Scientist: The target is a DUF86 domain-containing protein from Sphingomonas, and the site mixes charged and greasy side chains across helices and loops. How can a nanobody cover the greasy ones without leaving buried charges unpaired?

The target sequence is: MSSDRVTTRLQDIVDNADWIAEYLGDYDLERFRRDRKTADAVERCLARISEAIVQIGPEEATRVGIVLPWHDVRSLGNRLRHEYRRINRSMIFETARNDIPALRQTALKALEN

The starting nanobody is: QVQLAETGGGLVQPGGARTLSCAASESLSSPKVVGWYRQAPGKPRELVAEILRRGDTFYGDSLKGRFTISRDNAANTVNLQMNNLAPEDTALYYCNAAISFLLGEPEYWGQGTQVTVSS

Structure prediction before any mutation:
């Protein structure tokens, strides 16, 4: 993948992470689970982030500091399309609140180099 | 690979109480979500309770107030305290742990423990 394409995918990660932060605001878990519109918006942002990481690929992701269990990442798009509608908004909330901010910072740092 | 084992099931009289326990081969403080589900014969599996890595809890609508989920880090268990049991609570109760980065893989289920509330 060319460095322009990696840069574009890193920007996608940052943009969608920022949208997640905006959509989540100060929601707690209970409010998030009861708000289908917000949960669906956050889920879509997570799907875009997952696809961007898959497109970057394991070698480039490791070089820029994105460390992930790659079997899980590669299957995530399928799971978001087929299983995610049935799976737990609590998982979406936990990931979006507690994991995505660090991923954003890693992607942002990679863009500044 | 995480192995989950449920204990605490059995026969209970109406109005009675039970505590179910979910033990794991690995730490239960690492998964993003640990939960209890139940399934009666011929019915879909339904959420009973969840506890998130940071301690937030969520309960199925009909179960709030009677059931309490908690984590015991010293014992490495996630427990479900059930009070005022009724025949409609009869079901196979499952522990579930979801531990992957970026949603859902891998997710682990126990074999289940049967709770039967006699009439």
């Amino acid at each position: 993948m060319s460095s322009d394409r990696v840069t574009t995918r890193l920007q996608d990660i940052v943009d969608n992470a920022d949208w997640i932060a905006e959509y989540l605001g100060d929601y707690d878990l209970e409010r998030f689970r009861r708000d289908r519109k917000t949960a669906d918006a956050v889920e879509r942002c997570l799907a875009r982030i997952s696809e961007a990481i898959v497109q970057i690929g394991p070698e480039e992701a490791t070089r820029v500091g994105i460390v992930l269990p790659w079997h899980d990442v590669r299957s995530l798009g399928n799971r978001l399309r087929h299983e995610y509608r049935r799976i737990n908004r609590s998982m979406i909330f936990e990931t979006a609140r507690n994991d995505i901010p660090a991923l954003r910072q890693t992607a942002l740092k990679a863009l500044e180099n | 690979q995480v192995q989950l084992a449920e204990t605490g099931g059995g026969l209970v009289q109406p109005g009675g109480a039970r505590t179910l326990s979910c033990a794991a081969s690995e730490s239960l403080s690492s998964p993003k979500v640990v939960g209890w589900y139940r399934q009666a014969p011929g019915k879909p599996r339904e959420l009973v309770a969840e506890i998130l890595r940071r301690g937030d809890t969520f309960y199925g609508d009909s179960l709030k107030g009677r059931f309490t989920i908690s984590r015991d880090n010293a014992a490495n268990t996630v427990n479900l305290q059930m009070n005022n049991l009724a025949p409609e609570d009869t079901a196979l109760y499952y522990c579930n742990a979801a531990i992957s980065f970026l949603l859902g893989e891998p997710e682990y289920w126990g074999q289940g423990t049967q709770v039967t509330v006699s009439s």

Colleague: None of these binders has been made or assayed; structures and outcomes alike are predictions. Numbering runs sequentially along each chain, with no antibody scheme, and every mutation is in the binder.

Scientist: I need a binder at least as good as the starting one. Does p.Val34Leu clear that bar?

Colleague: Yes, it is predicted to match it. Neither valine nor leucine at this CDR1 position keeps a contact with the target. The starting design remains the current lead.

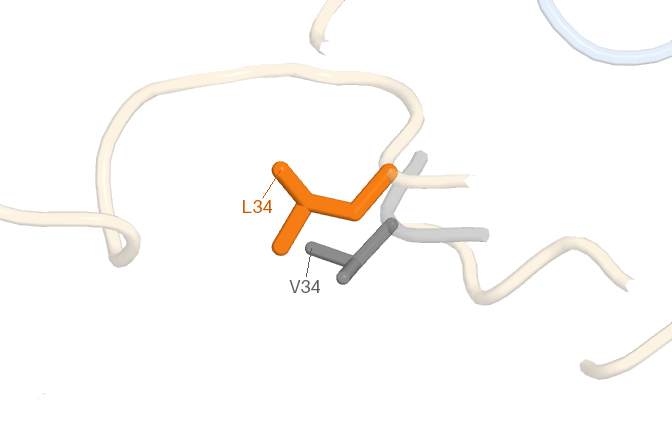
Close-up of p.Val34Leu, old side chain gray and new orange, with no target residue (blue in other close-ups) near enough to draw. Here and below, any dashes link polar atoms that lie close in one sampled model; the text counts only contacts that most of the models share.

Scientist: What does p.Glu105Tyr do to binding?

Colleague: Predicted binding holds steady, so the lead stands. In CDR3, glutamate lies against target Asp72, while tyrosine reaches target Ile87, Asn88 and Met91. Binder Phe101 and Leu103 gain contacts too, but touching more surface brings no clear benefit.

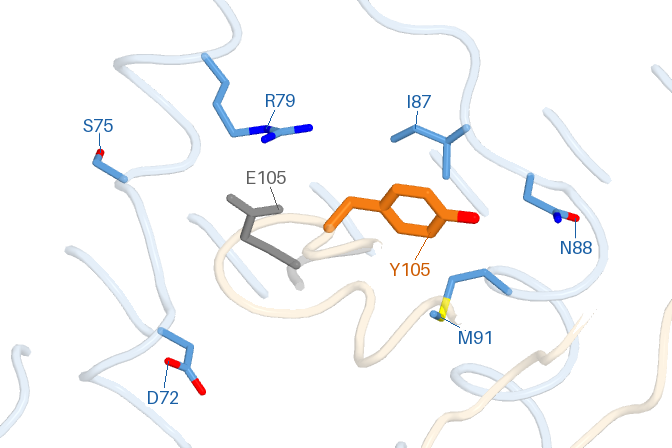
p.Glu105Tyr with target Asp72, Ile87, Asn88 and Met91.

Scientist: Where does a candidate with p.Leu52Gly, p.Asp56Asn, p.Phe58Glu and p.Leu103Arg land relative to the current lead?

Colleague: Far below it in the predictions, with no reliable placement. The original CDR2 residues cover target Leu29, Glu30, Arg33, Ser90 and Glu94, and binder Leu103 meets target Leu46 and Tyr84. Losing hydrophobic packing may explain it, but no mutation can be singled out.

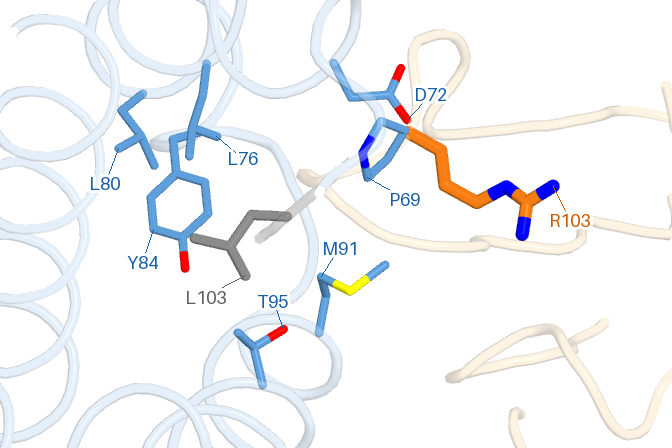
p.Leu103Arg overlaid on the earlier pose, with target Leu76, Leu80 and Tyr84.

Scientist: Does p.Asp56Tyr bind more tightly than the current lead?

Colleague: No, it is modelled to bind far less tightly. This CDR2 aspartate rests on target Leu29, and with tyrosine no convincing complex emerges. Perhaps the ring is too bulky there.

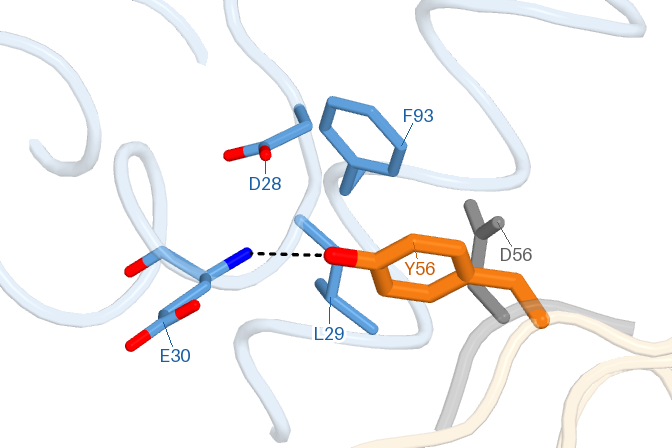
p.Asp56Tyr with target Asp28, Leu29, Glu30 and Phe93.

Scientist: Could p.Glu50Tyr weaken the interaction?

Colleague: Yes, a severe weakening is predicted. Binder Glu50, in CDR2, forms a salt bridge with target Arg33 and hydrogen bonds with target Asn88 and Ser90. A neutral ring presumably cannot sustain that network, and the binder's position becomes uncertain.

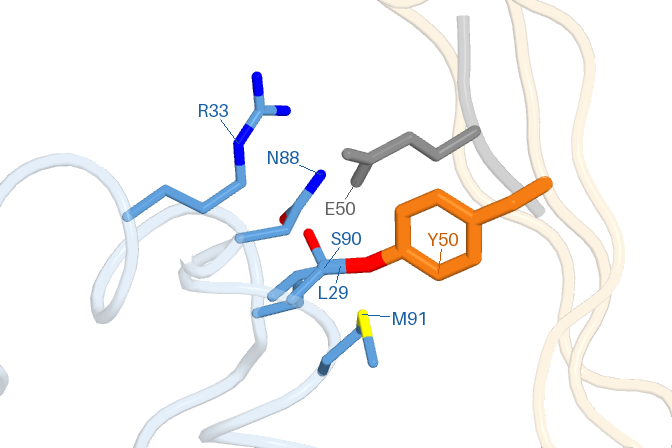
p.Glu50Tyr with target Arg33, Asn88 and Ser90.

Scientist: Is p.Thr57Met at least as good as the current lead?

Colleague: Yes, it is computed to be about equal. Both side chains only graze target Leu29 from CDR2, so little seems at stake. The lead keeps threonine.

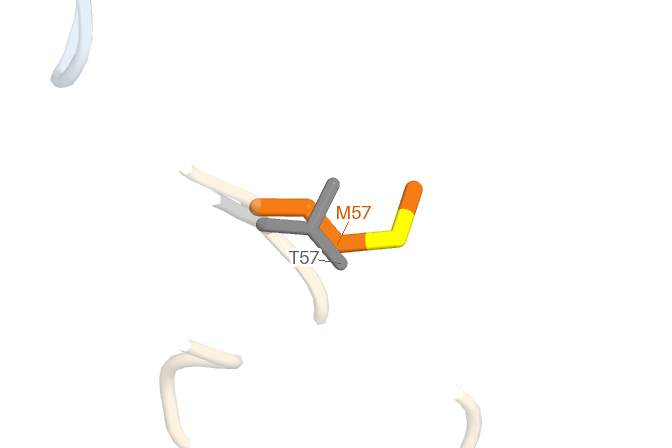
p.Thr57Met, with no target residue close enough to draw.

Scientist: What do p.Lys32Leu, p.Leu52Ser, p.Phe58Asn and p.Ala98Thr together do to binding?

Colleague: They greatly weaken predicted binding, leaving no dependable pose. Binder Lys32, in CDR1, loses the charge that pairs with target Asp99. Binder Leu52 and Phe58 become small and polar, and Ala98, which touches target Met91 from CDR3, grows. Any of these could contribute.

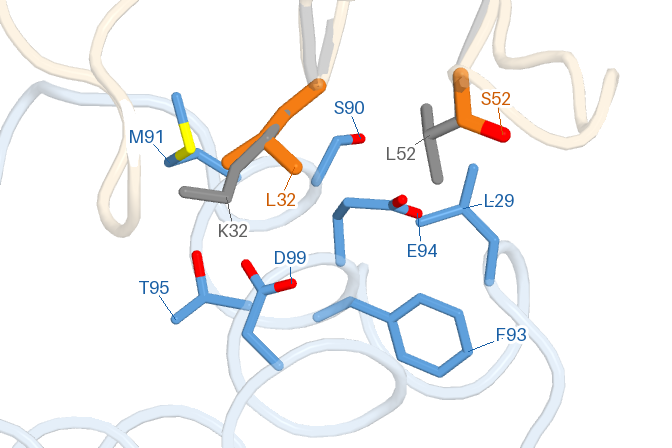
p.Lys32Leu and p.Leu52Ser overlaid on the earlier pose, with target Leu29, Glu94 and Asp99.

Scientist: Where does p.Gly104Asp land?

Colleague: Above the current lead in the predictions, so it takes over. In CDR3, glycine brushes target Met91, whereas aspartate brushes target Asn78 and His82. The pose shifts: binder Leu52 gains target Phe93, and binder Phe58 gains target Leu29 and Arg34. The benefit may come from this resettling, since the aspartate itself touches so little.

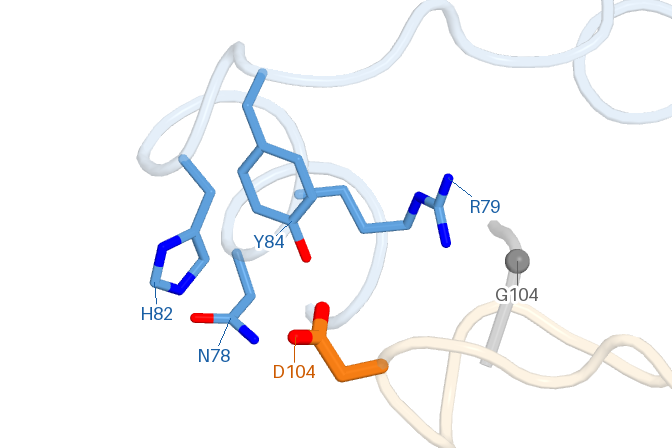
p.Gly104Asp, the old binder overlaid on the new pose, with target Asn78, Arg79 and His82.

Scientist: Does p.Phe58Asn bind more tightly than this lead?

Colleague: No, less tightly, by prediction. Asparagine still meets target Leu29, Glu30 and Arg33 but misses Arg34, and binder Asp56 comes off target Leu29. A small amide probably covers this patch less well than a broad ring.

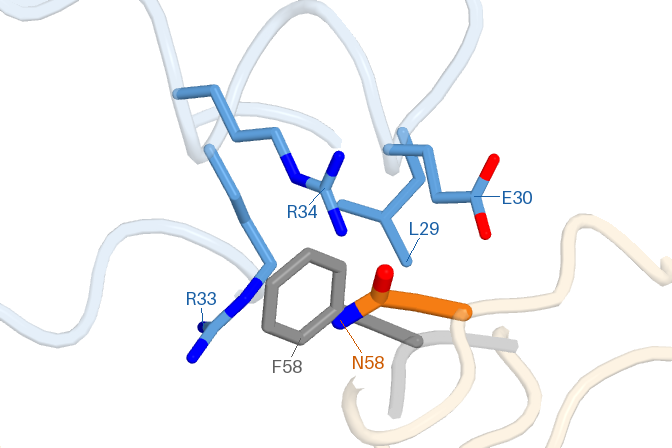
p.Phe58Asn with target Leu29, Glu30, Arg33 and Arg34.

Scientist: Could combining p.Val33Thr, p.Leu52Lys, p.Arg54Ser and p.Phe101Ser weaken the interaction?

Colleague: Yes, a large loss is expected, with no settled binding mode. In the lead, binder Val33 sits on target Ser90 and Met91, and binder Leu52 on target Leu29, Phe93 and Glu94. Binder Arg54 and Phe101 meet target Asn98 and Asp72, respectively. Making the greasy side chains polar is a plausible cause, though the effects are inseparable.

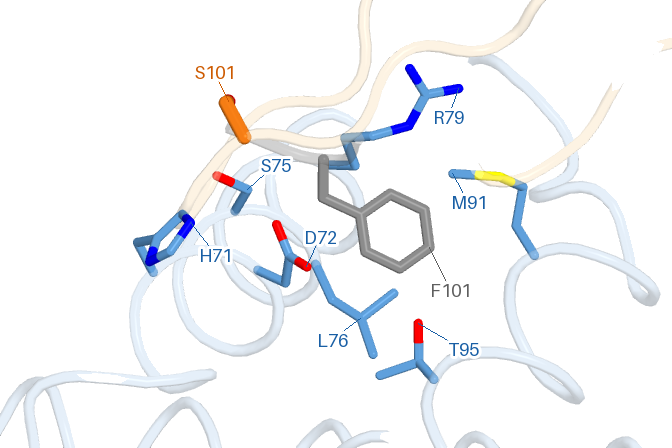
p.Phe101Ser overlaid on the earlier pose, with target Asp72, Ser75 and Leu76.

Scientist: Does p.Asp104Thr clear the bar set by the current lead?

Colleague: No, it is predicted to fall short. Threonine trades light contact with target Asn78 and His82 for packing against target Leu76, while binder Phe101 leaves target Asp72. Aspartate outdoes both glycine and threonine, suggesting that its charge matters.

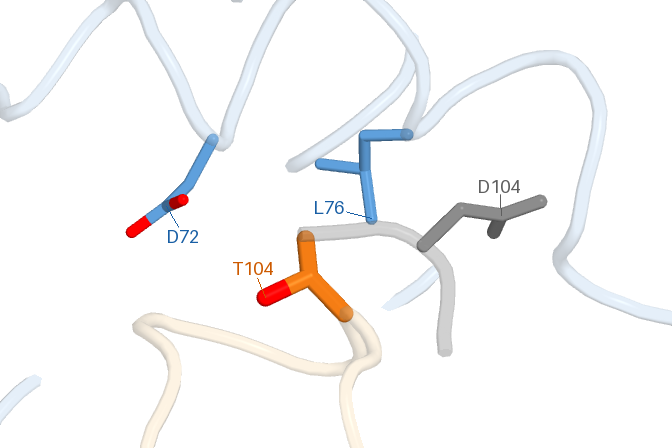
p.Asp104Thr, the old binder overlaid on the new pose, with target Asp72 and Leu76.

Scientist: What does p.Glu50Asp do?

Colleague: It weakens modelled binding. Aspartate keeps the salt bridge to target Arg33 and the hydrogen bond to target Ser90, but loses target Asn88. Binder Ala98 and Phe101 also lose packing. Charge alone seems insufficient without the reach of glutamate's extra methylene.

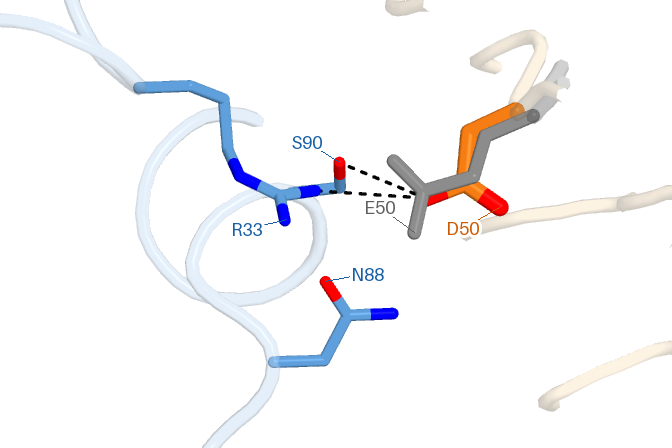
p.Glu50Asp with target Arg33, Asn88 and Ser90.

Scientist: Where does p.Ser100Pro stand against the current lead?

Colleague: Below it, as computed. This CDR3 serine skims target Asp72 and Met91, while proline holds no lasting contact. Binder Lys32 and Asp104 gain contacts with target Thr95 and Arg79, respectively, so the contacts don't readily explain the drop. Proline may constrain the loop unfavorably.

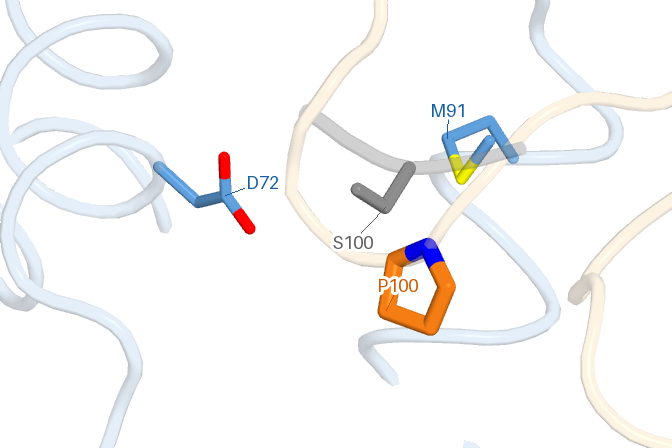
p.Ser100Pro with target Asp72 and Met91.

Scientist: Does a candidate with p.Arg53Pro, p.Arg54Lys, p.Asp56Ser and p.Pro106Val bind more tightly?

Colleague: No, far less tightly in the predictions, and it cannot be placed reliably. Proline cannot reproduce binder Arg53's salt bridges from CDR2 to target Glu94 and Asp99. That is a likely cost, but the residues touching target Asn98 and Leu29 change too, as does binder Pro106, which has no stable contact.

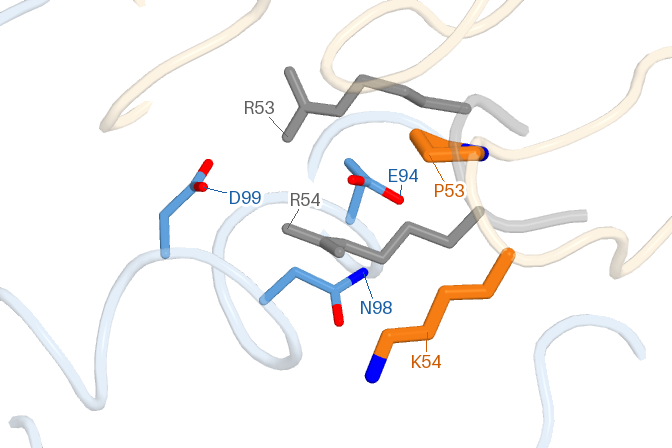
p.Arg53Pro and p.Arg54Lys with target Glu94, Asn98 and Asp99.

Scientist: Could p.Arg53Tyr, p.Arg54Lys, p.Asp56Glu and p.Phe58Arg together weaken the interaction?

Colleague: Yes, it is expected to weaken sharply, with no trustworthy pose. Again the arginine paired with target Glu94 and Asp99 goes, and a positive charge replaces the ring beside target Arg33 and Arg34. Lost attraction and new repulsion may both contribute.

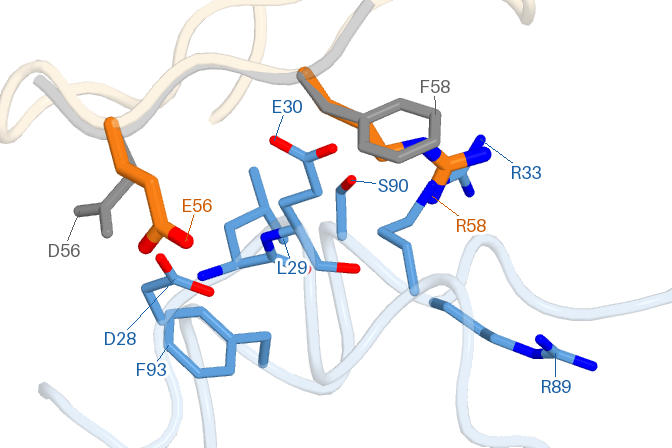
p.Phe58Arg and p.Asp56Glu overlaid on the earlier pose, with target Leu29, Glu30 and Arg33.

Scientist: I still need to match the current lead. Does a candidate with p.Arg54Lys, p.Phe58Tyr, p.Ala98Glu and p.Pro106Thr manage that?

Colleague: Yes, it is predicted to surpass it, and all four carry forward. Binder Lys54 keeps target Asn98 and adds Glu94. Binder Tyr58 keeps a ring on target Leu29, Glu30 and Arg33, though not Arg34. Binder Glu98 gives up alanine's contact with target Met91 and hydrogen bonds to target Asn88, while position 106 still makes no stable contact.

Elsewhere, binder Lys32 gains a hydrogen bond to target Thr95, and binder Phe101 reaches target Pro69. Against that, binder Asp61 loses its salt bridge to target Arg34, and binder Asp56 nears the like charge of target Glu94. No single mutation can take the credit.

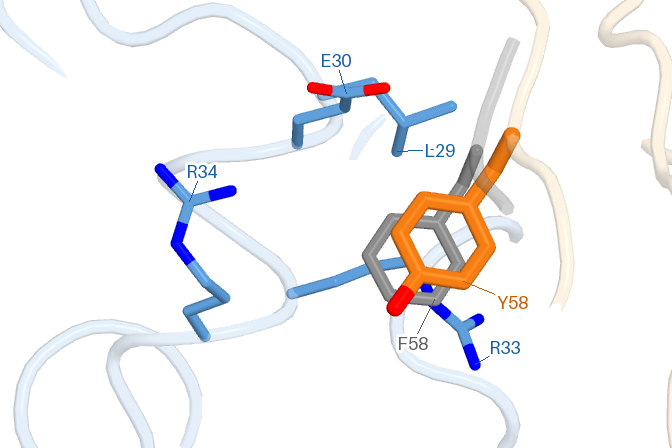
p.Phe58Tyr with target Leu29, Glu30, Arg33 and Arg34.

Scientist: What does p.Glu105Val do to binding?

Colleague: It strengthens predicted binding and joins the lead. Glutamate only grazes target Arg79, Ile87 and Met91, whereas valine settles against that methionine. Binder Phe101 gains target Ile53, although binder Lys64 loses a salt bridge to target Glu30. A compact hydrophobic group may fit best here: tyrosine also reaches the methionine without benefit, albeit in the starting design.

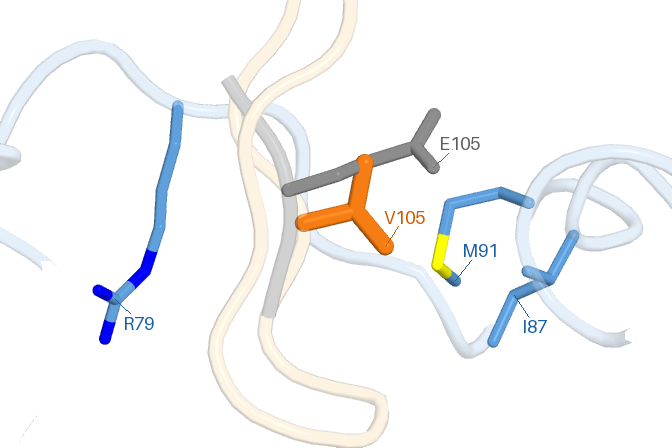
p.Glu105Val with target Arg79, Ile87 and Met91.

Scientist: Where does p.Arg53Gly land relative to that lead?

Colleague: Below it, by prediction. The salt bridges to target Glu94 and Asp99 give way to a backbone hydrogen bond to that glutamate. Binder Lys32 loses its bond to target Thr95, and binder Phe101 leaves target Ile53. The acidic patch appears to favor a long, positive side chain.

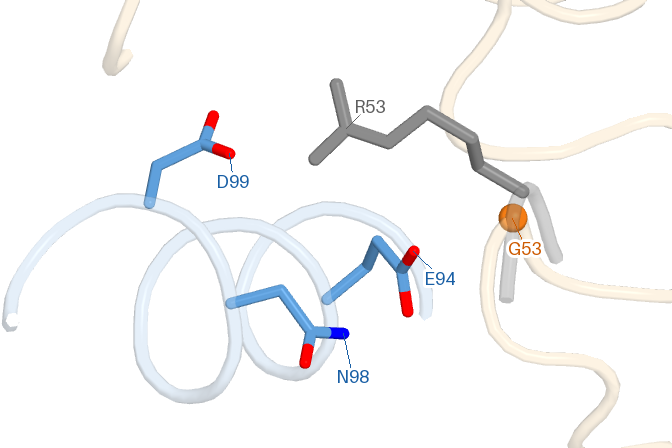
p.Arg53Gly with target Glu94, Asn98 and Asp99.

Scientist: Does p.Glu50Tyr make the current lead bind more tightly?

Colleague: No, it is modelled to bind far less tightly, with no credible pose, just as in the starting design. The glutamate's bonds to target Arg33, Asn88 and Ser90 apparently still matter despite the gains elsewhere.

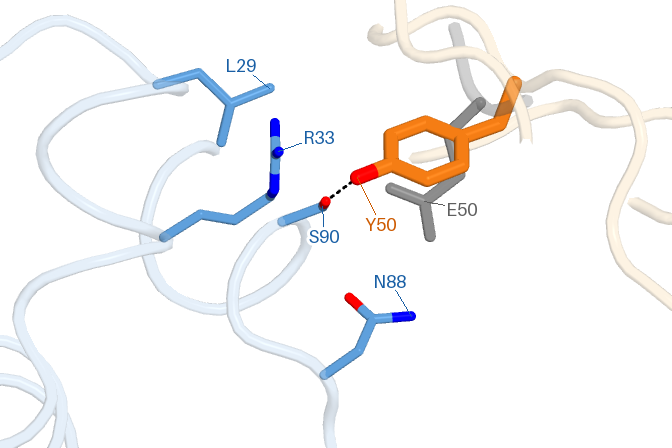
p.Glu50Tyr with target Leu29, Arg33, Asn88 and Ser90.

Scientist: Which candidate is best overall?

Colleague: The one carrying p.Arg54Lys, p.Phe58Tyr, p.Ala98Glu, p.Gly104Asp, p.Glu105Val and p.Pro106Thr. It is predicted to be far better than the start, with a confidently modelled interface.

Its sequence is: QVQLAETGGGLVQPGGARTLSCAASESLSSPKVVGWYRQAPGKPRELVAEILRKGDTYYGDSLKGRFTISRDNAANTVNLQMNNLAPEDTALYYCNAEISFLLDVTEYWGQGTQVTVSS

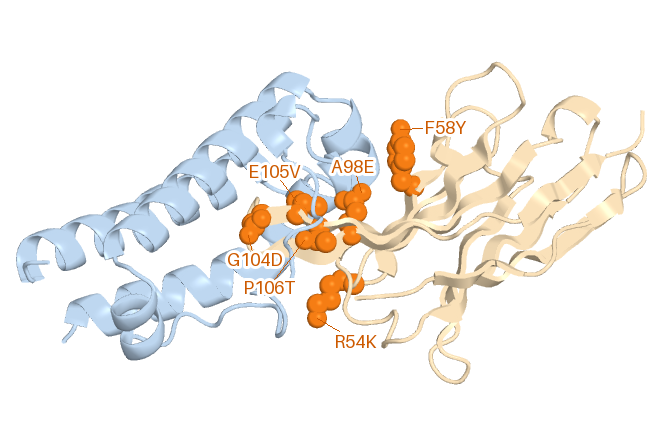
The whole final complex, target pale blue and binder pale orange, with side chains that differ from the start as orange spheres.

Scientist: So what does this target want from a binder?

Colleague: The predictions favor matched charges alongside hydrophobic packing. Binder position 50 needs glutamate's charge and length to link target Arg33, Asn88 and Ser90. The target's acidic Glu94 and Asp99 suit binder Arg53 and probably Lys32. Around target Leu29, they favor an aromatic ring at binder position 58 and probably leucine at 52, though positions 32 and 52 never change alone.

In CDR3, they favor aspartate at 104, which ends up salt-bridged to target Arg79, and a compact valine at 105 against target Met91. In the final model, binder Glu98 bonds to target Asn88, and binder Phe101, Leu102 and Leu103 cover a greasy surface including target Leu46, Ile49, Ile53 and Leu68, though their separate worth is unknown.

The predictions argue against tyrosine at binder position 50 or 56, a shorter acid at 50, proline at 100, and stripping CDR2 of its salt bridges or hydrophobic side chains.